# Fitting a nanobody to the strands of a cupin protein

The site on this cupin domain-containing protein poses a mixed chemical problem. It consists mostly of β-strands, where hydrophobic valine, isoleucine and leucine lie among charged aspartate, glutamate and arginine. A binder must cover nonpolar surface without stranding polar groups away from water.

Target sequence: MTVRKVTDFINGWFIGNFEPTMLKTSAFEASIKNYQSGAEENKHLHKVAEEITVVINGVVSFNDIIFKSGDIIHVSAGEIVKFRCLEKATTVVIKIPCVKGDKYEVNSS

Starting nanobody: DVQLVESGGGLVQPGGSLRLSCAASESTFSKRTMAWYRQGPGEQRELVAVIESKGETAYADSVKGRFTISRDNAKNMVYLLMSNLRPEDTAVYYCNRLKGGPWGQGTQVTVSS

Structure prediction before any mutation:
Amino acid sequence: MTVRKVTDFINGWFIGNFEPTMLKTSAFEASIKNYQSGAEENKHLHKVAEEITVVINGVVSFNDIIFKSGDIIHVSAGEIVKFRCLEKATTVVIKIPCVKGDKYEVNSS
Amino acid sequence: DVQLVESGGGLVQPGGSLRLSCAASESTFSKRTMAWYRQGPGEQRELVAVIESKGETAYADSVKGRFTISRDNAKNMVYLLMSNLRPEDTAVYYCNRLKGGPWGQGTQVTVSS
Repeated sequence: MTVRKVTDFINGWFIGNFEPTMLKTSAFEASIKNYQSGAEENKHLHKVAEEITVVINGVVSFNDIIFKSGDIIHVSAGEIVKFRCLEKATTVVIKIPCVKGDKYEVNSS
Repeated sequence: DVQLVESGGGLVQPGGSLRLSCAASESTFSKRTMAWYRQGPGEQRELVAVIESKGETAYADSVKGRFTISRDNAKNMVYLLMSNLRPEDTAVYYCNRLKGGPWGQGTQVTVSS
């Protein structure tokens, strides 16, 4: 049995094909994320990976839809999303598979 | 020391429209993320719509495309335009800061034939 803290990992990514990790694998990656109110990500997509986000606490939006504690959001490969933290939030993120460089920003036109 | 006065509720038929208003007495209103909540009989208060200080908006999935939140920072007003109303939209509607705080009396919306 090996025990670590989330703070031992880069950006909360504690499983995946990188170092440090609790378990090295390319099958998926997992993280715990903490956001302050007003944190945002530009419109983006993943070409290969699917993304599951679980909202643990706080209030966030994906594509201007409100999500709160207990909500689980599935984003398919190729799906464009815009993320904003509306109230200080903690999330768990799983991406399947673990693929380096798979996040692509999308310019509004 | 925030006072919030909701108005504009009433009885409407399914498919109808209403415009709710919220007057806020807070001097920092223009800096606050404001929200509309609703509470049906025996239910918990739920978040319906959010408008940030810069005008960015977000909605509960159940009302997106039917409800529009807006604000007038010069008048310290927040509005909720409700269109294509359904019986399940029946509730007391409240405005507040997204973080919450003292609640006003709310305004009753009843959607019934």

All structures and binding effects described here are computed predictions, not measurements. Numbering is sequential along each chain, rather than following an antibody scheme. Each candidate makes its substitutions in the running best and is compared with it.

## E56T

What happens when threonine replaces the nanobody's CDR2 glutamate at 56? The candidate outperforms the starting design in silico and becomes the running best. E56 only grazes target K82 and R84, whereas the shorter T56 rests against R84. Binder L98 also gains contact with target V59 and E87, so closer overall seating may contribute.

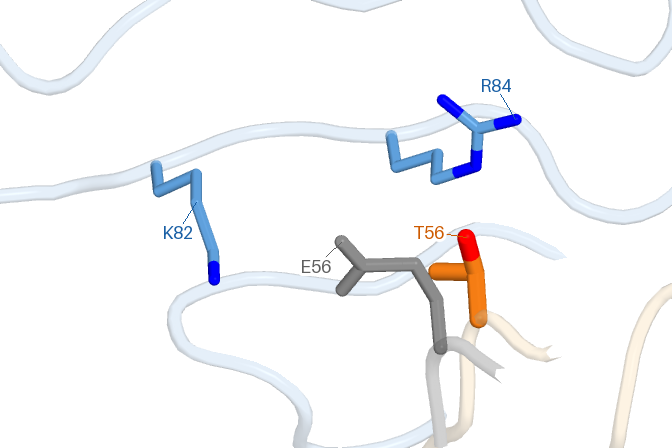
E56T beside target K82 and R84, with the old side chain gray, the new one orange and target residues blue. The close-ups each come from a single predicted structure, whose polar contacts are dashed; the text goes by what most predictions agree on, which may be fewer bonds.

## A58P

How does proline fare at CDR2 position 58? It ties with the running best in silico and is not kept. P58 retains alanine's contacts with target D64 and I66 and adds L86. The compact ring seems to fit without adding any advantage.

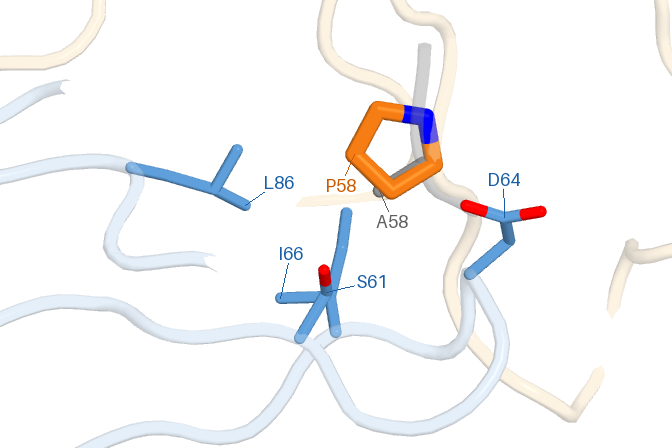
A58P with target S61, D64, I66 and L86.

## E52M/Y59W

What comes of putting methionine and tryptophan into CDR2 together? The pair outperforms in silico, giving a new running best. M52 gives up glutamate's salt bridge to target R84 but still touches L86, a suitable nonpolar partner. W59 preserves the backbone-to-backbone hydrogen bonds with target D64 and I66 and adds packing against D64 and I65. Framework K64 loses its hydrogen bond to the backbone of target N63. Better packing may outweigh the polar losses, but neither substitution can be credited alone.

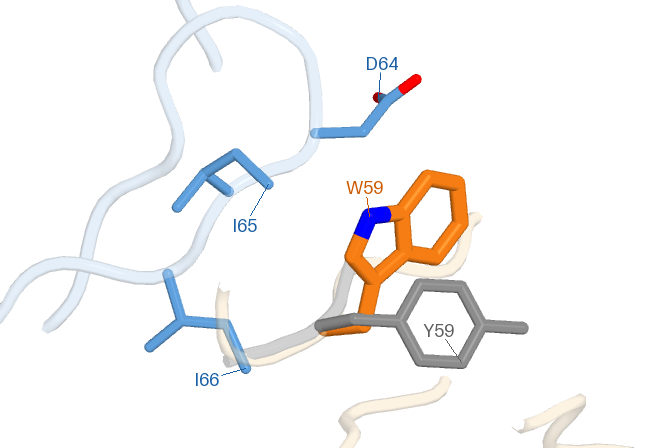
Y59W with target D64, I65 and I66.

## M52F/T57K

What if CDR2 takes phenylalanine at 52 and lysine at 57? The candidate underperforms badly in silico and is dropped. M52 lies against target L86 and T57 skims D64, but the new complex cannot be modelled reliably. Either substitution could be responsible.

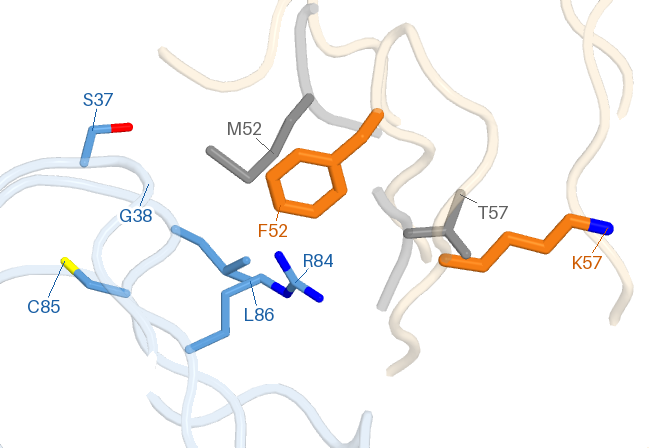
M52F/T57K with target S37, G38, R84, C85 and L86.

## M52Y

How does tyrosine alone do at 52? It underperforms by a wide margin in silico, so methionine stays. No dependable binding arrangement emerges. Since both candidates with a ring here fare poorly, the space beside target L86 probably suits a slimmer, flexible chain.

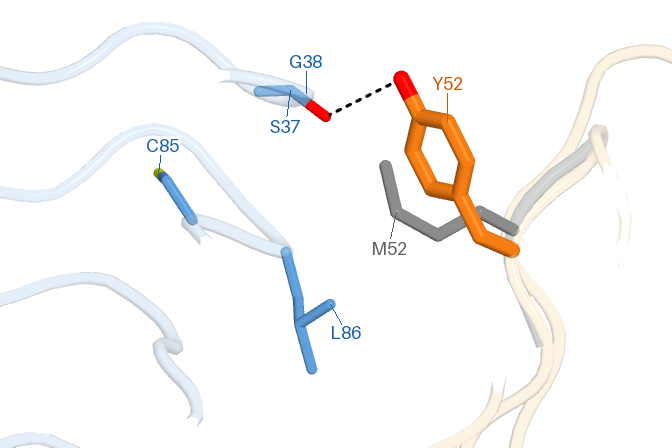
M52Y with target S37, G38, C85 and L86.

## A58H/W59V

What follows from histidine and valine at these neighboring CDR2 positions? In silico, the pair severely underperforms and is discarded. The nanobody docks differently: H58 trades alanine's partners, target D64, I66 and L86, for target V59 and E87, hydrogen-bonding to the latter. The binder's new valine makes no lasting contact, and the backbone pairing at 59 disappears. That loss may matter, though the substitutions cannot be separated.

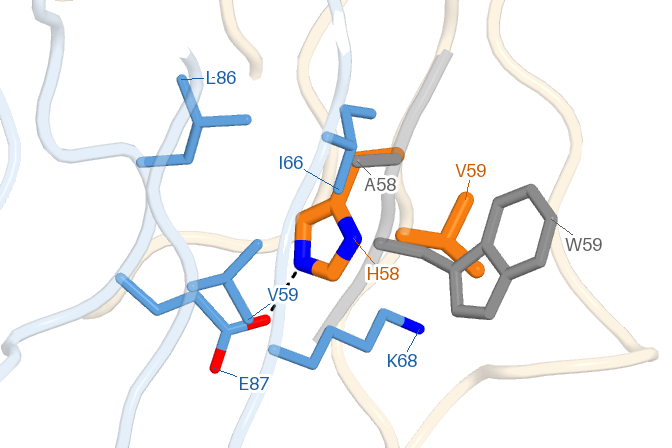
A58H/W59V with target V59, I66, K68, L86 and E87, the old binder overlaid on the new pose.

## V50D

What does aspartate do at CDR2 position 50? It underperforms sharply in silico, and valine remains. V50 nestles against target I66 and L86, while the candidate has no trustworthy pose. Burying a carboxylate against these hydrophobic residues would probably cost hydration with nothing in return.

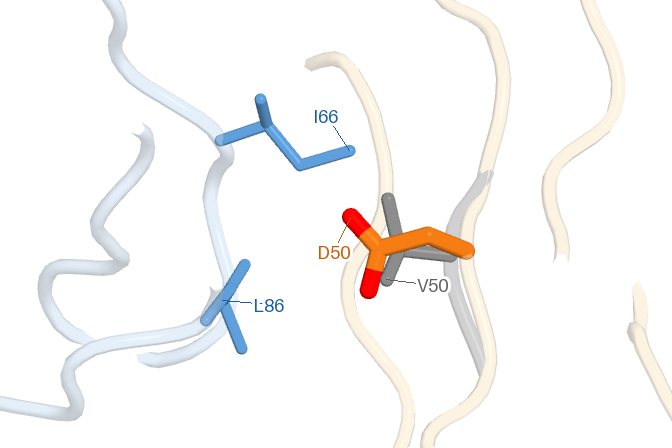
V50D overlaid on the earlier design's pose, with target I66 and L86.

## L98Y

How does tyrosine fare at CDR3 position 98? The candidate greatly underperforms in silico and is set aside. L98 touches target V59, L86 and E87, but with Y98 the nanobody cannot be placed confidently. The ring's bulk or its hydroxyl may suit this spot poorly.

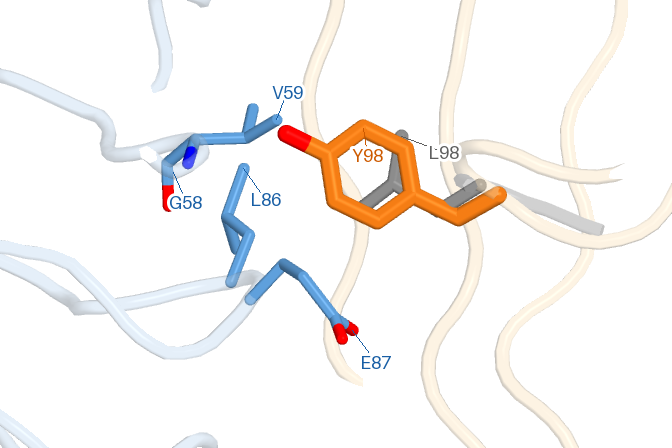
L98Y overlaid on the earlier design's pose, with target G58, V59, L86 and E87.

## L98I/K99R

What about two conservative substitutions in CDR3? Together they match the running best in silico without replacing it. I98 touches the same target residues as leucine, and R99 keeps lysine's packing and salt bridge with target E87. Preserving aliphatic character and positive charge appears sufficient.

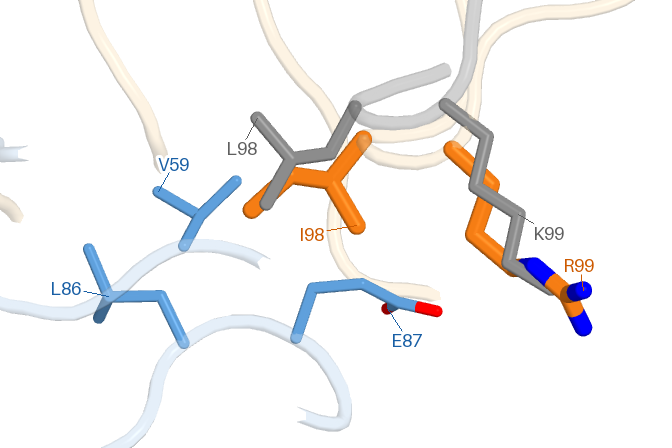
L98I/K99R with target V59, L86 and E87.

## L98M

How does unbranched methionine compare at 98? Performance in silico is about level, and leucine stays. M98 holds target L86 and E87 but lets go of V59, suggesting that this last contact is dispensable.

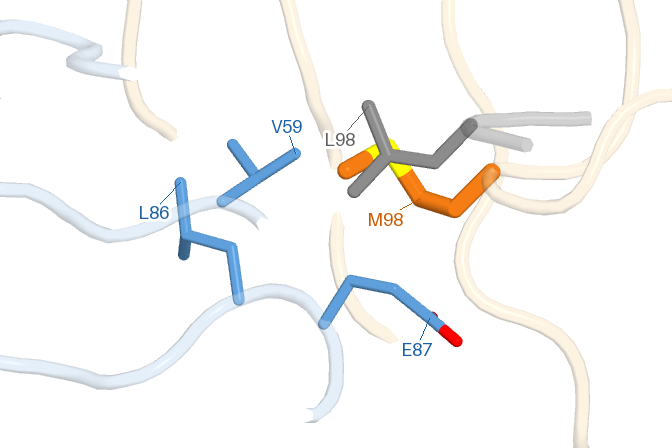
L98M with target V59, L86 and E87.

## K99L

What happens when CDR3 position 99 turns hydrophobic? Leucine underperforms in silico and is not adopted. It touches target E87 and newly reaches V59, but cannot form lysine's salt bridge. The extra packing apparently fails to repay the lost charge pair.

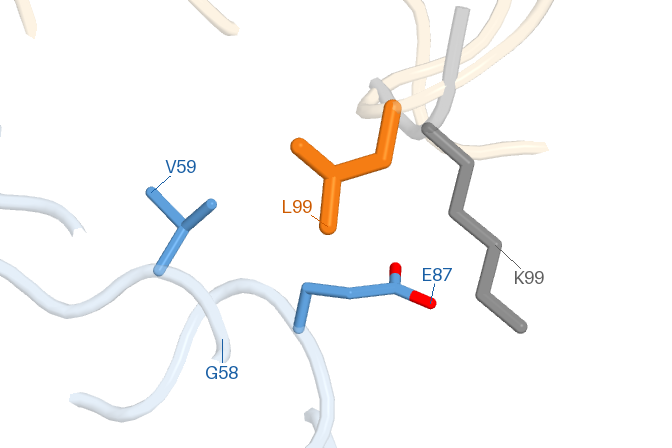
K99L with target G58, V59 and E87.

## T56G

What if CDR2 position 56 has no side chain? Glycine makes little difference in silico, so threonine remains. G56 hardly reaches target R84, but binder M52 now touches it. Threonine's earlier gain may therefore owe more to removing glutamate than to its own packing.

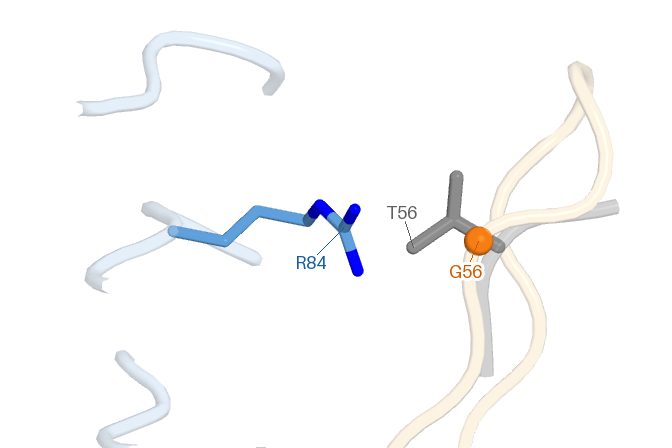
T56G beside target R84.

## T57Y/K99T

How do tyrosine in CDR2 and threonine in CDR3 fare together? They underperform in silico and are left behind. Y57, like T57, only brushes target D64. T99 touches target E87 without a salt bridge, and binder W59 loses its packing against D64. The missing charge is a plausible cause, given K99L, but is not isolated here.

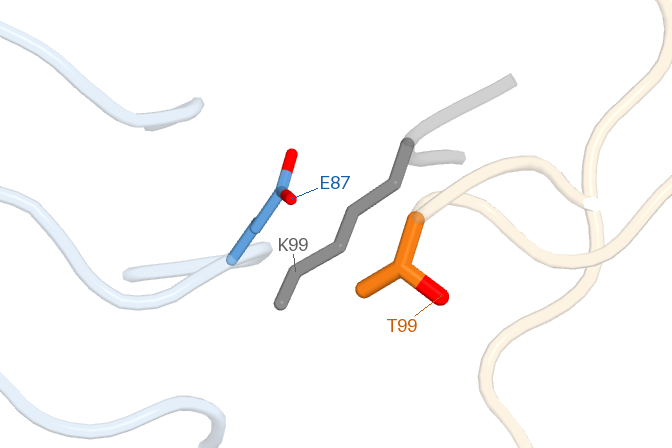
K99T beside target E87.

## A58Q

What does glutamine do at CDR2 position 58? It underperforms heavily in silico, leaving alanine in place. A58 sits against target D64, I66 and L86, and the candidate yields no reliable complex. Since proline is tolerated, a longer, polar side chain probably overfills this space or lacks partners there.

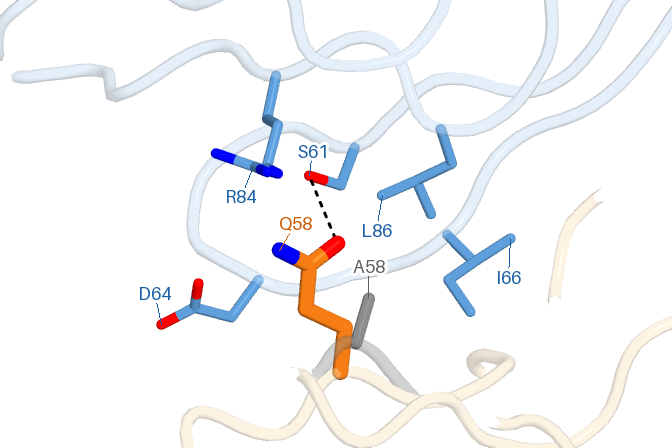
A58Q with target S61, D64, I66, R84 and L86.

## W59F

How does a smaller ring compare at CDR2 position 59? Phenylalanine draws even in silico, and tryptophan is retained. Packing against target D64 and I65 is lost, but the backbone hydrogen bonds to D64 and I66 survive, and framework K64 gains contact with D64. The backbone pairing seems more important than ring size.

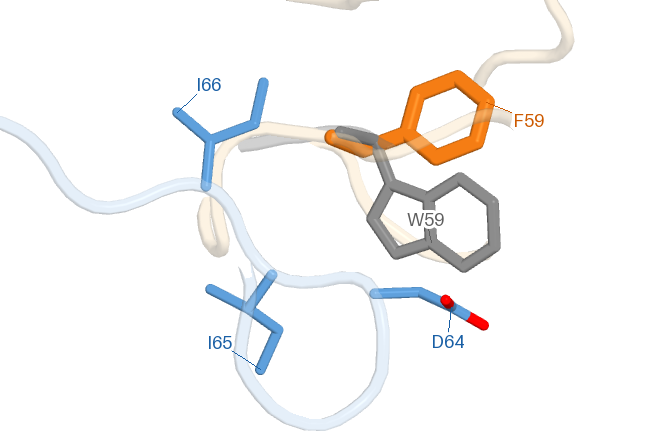
W59F with target D64, I65 and I66.

## L98F

What about a ring without a hydroxyl at CDR3 position 98? The candidate underperforms drastically in silico and is dropped. F98 touches target V59, L86 and E87 just as leucine does, so the contacts do not explain the result. Taken with L98Y, it suggests that aromatic shape is the difficulty.

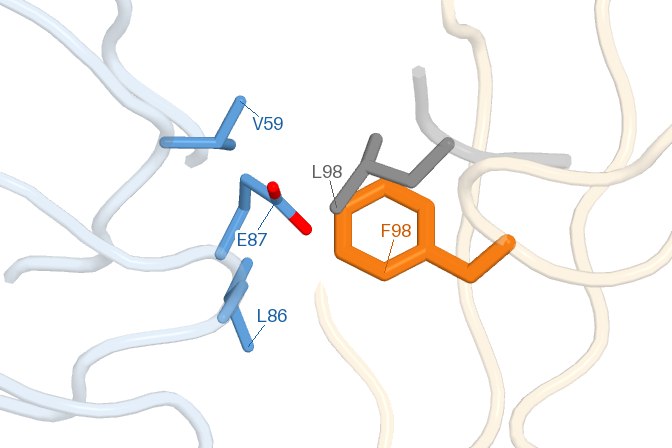
L98F with target V59, L86 and E87.

## T33N

What does asparagine bring to CDR1 position 33? It outperforms in silico and joins the running best. T33 makes only glancing contact with target S37 and L86, whereas N33 hydrogen-bonds to S37 in a loop. The amide's longer reach probably accounts for the gain, which comes despite binder L98 losing target V59.

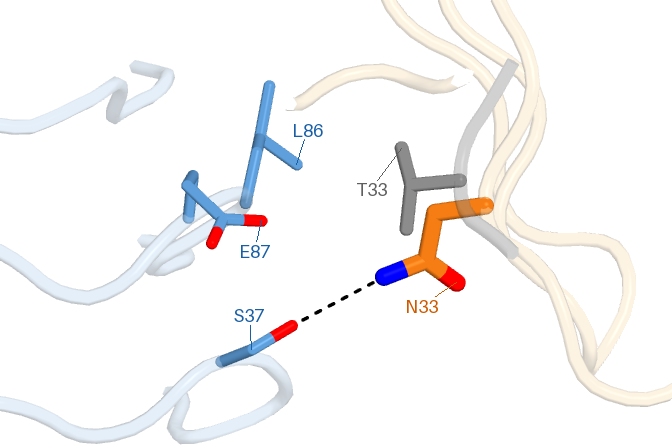
T33N with target S37, L86 and E87.

## V50Y/K99W

What results from aromatics at CDR2 position 50 and CDR3 position 99? The pair underperforms by far in silico and is discarded, with no credible docking. Tyrosine may crowd target I66 and L86, where valine fits, and tryptophan cannot form a salt bridge with E87. Either or both could be at fault.

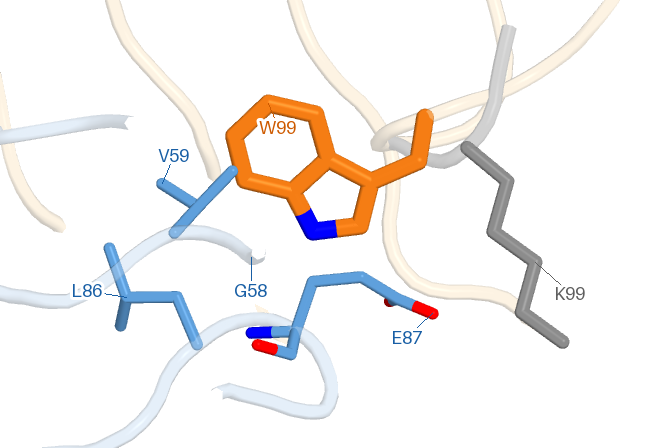
K99W overlaid on the earlier design's pose, with target G58, V59, L86 and E87.

## N33Y

How does tyrosine fare at CDR1 position 33? It strongly underperforms in silico, so asparagine stays. Y33 leans on target L86 and forfeits the hydrogen bond to S37. Threonine also lacks that bond, so the ring's bulk may add to the penalty.

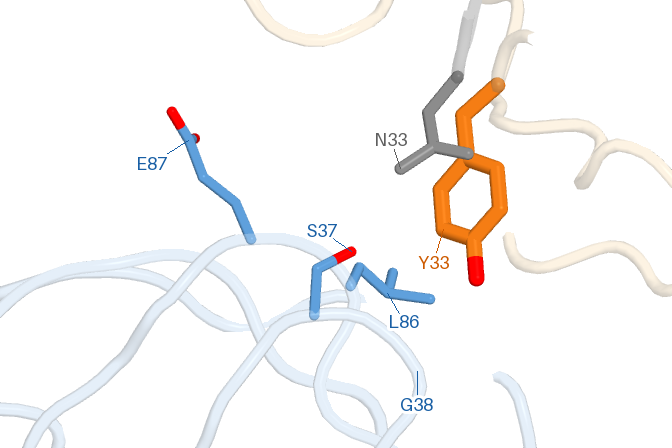
N33Y with target S37, G38, L86 and E87.

## What this target wants

The overall best design carries T33N/E52M/E56T/Y59W. It far outperforms the starting nanobody in silico, and its interface is modelled with confidence.

Final sequence: DVQLVESGGGLVQPGGSLRLSCAASESTFSKRNMAWYRQGPGEQRELVAVIMSKGTTAWADSVKGRFTISRDNAKNMVYLLMSNLRPEDTAVYYCNRLKGGPWGQGTQVTVSS

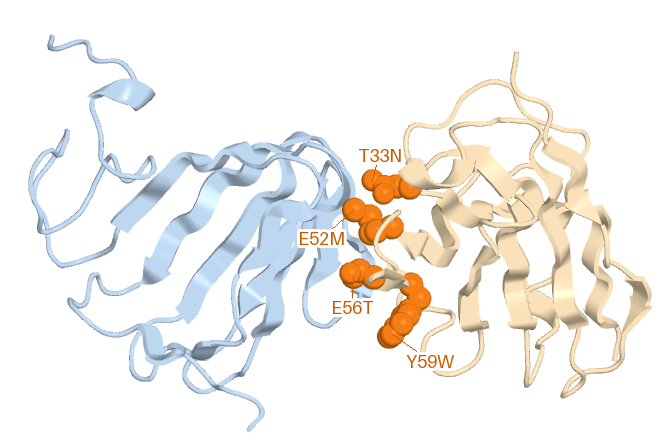
The final complex, with the target pale blue, the binder pale orange and side chains that differ from the start as orange spheres.

The predictions favor compact or flexible nonpolar side chains over target I66 and L86: valine at binder position 50, methionine at 52, alanine or proline at 58, and leucine, isoleucine or methionine at 98. Framework L47 and K64, never varied, lie against target I66 and I65 respectively.

Polar anchors complete the modelled interface. Binder position 59 pairs its backbone with target D64 and I66, carrying tryptophan or phenylalanine equally well. Position 99 favors lysine or arginine opposite target E87, and position 33 favors asparagine facing S37. Near target R84, a small neutral residue suffices at 56.

The predictions argue against aromatic rings at binder positions 33, 52 and 98, aspartate at 50, glutamine at 58, and removing the positive charge at 99.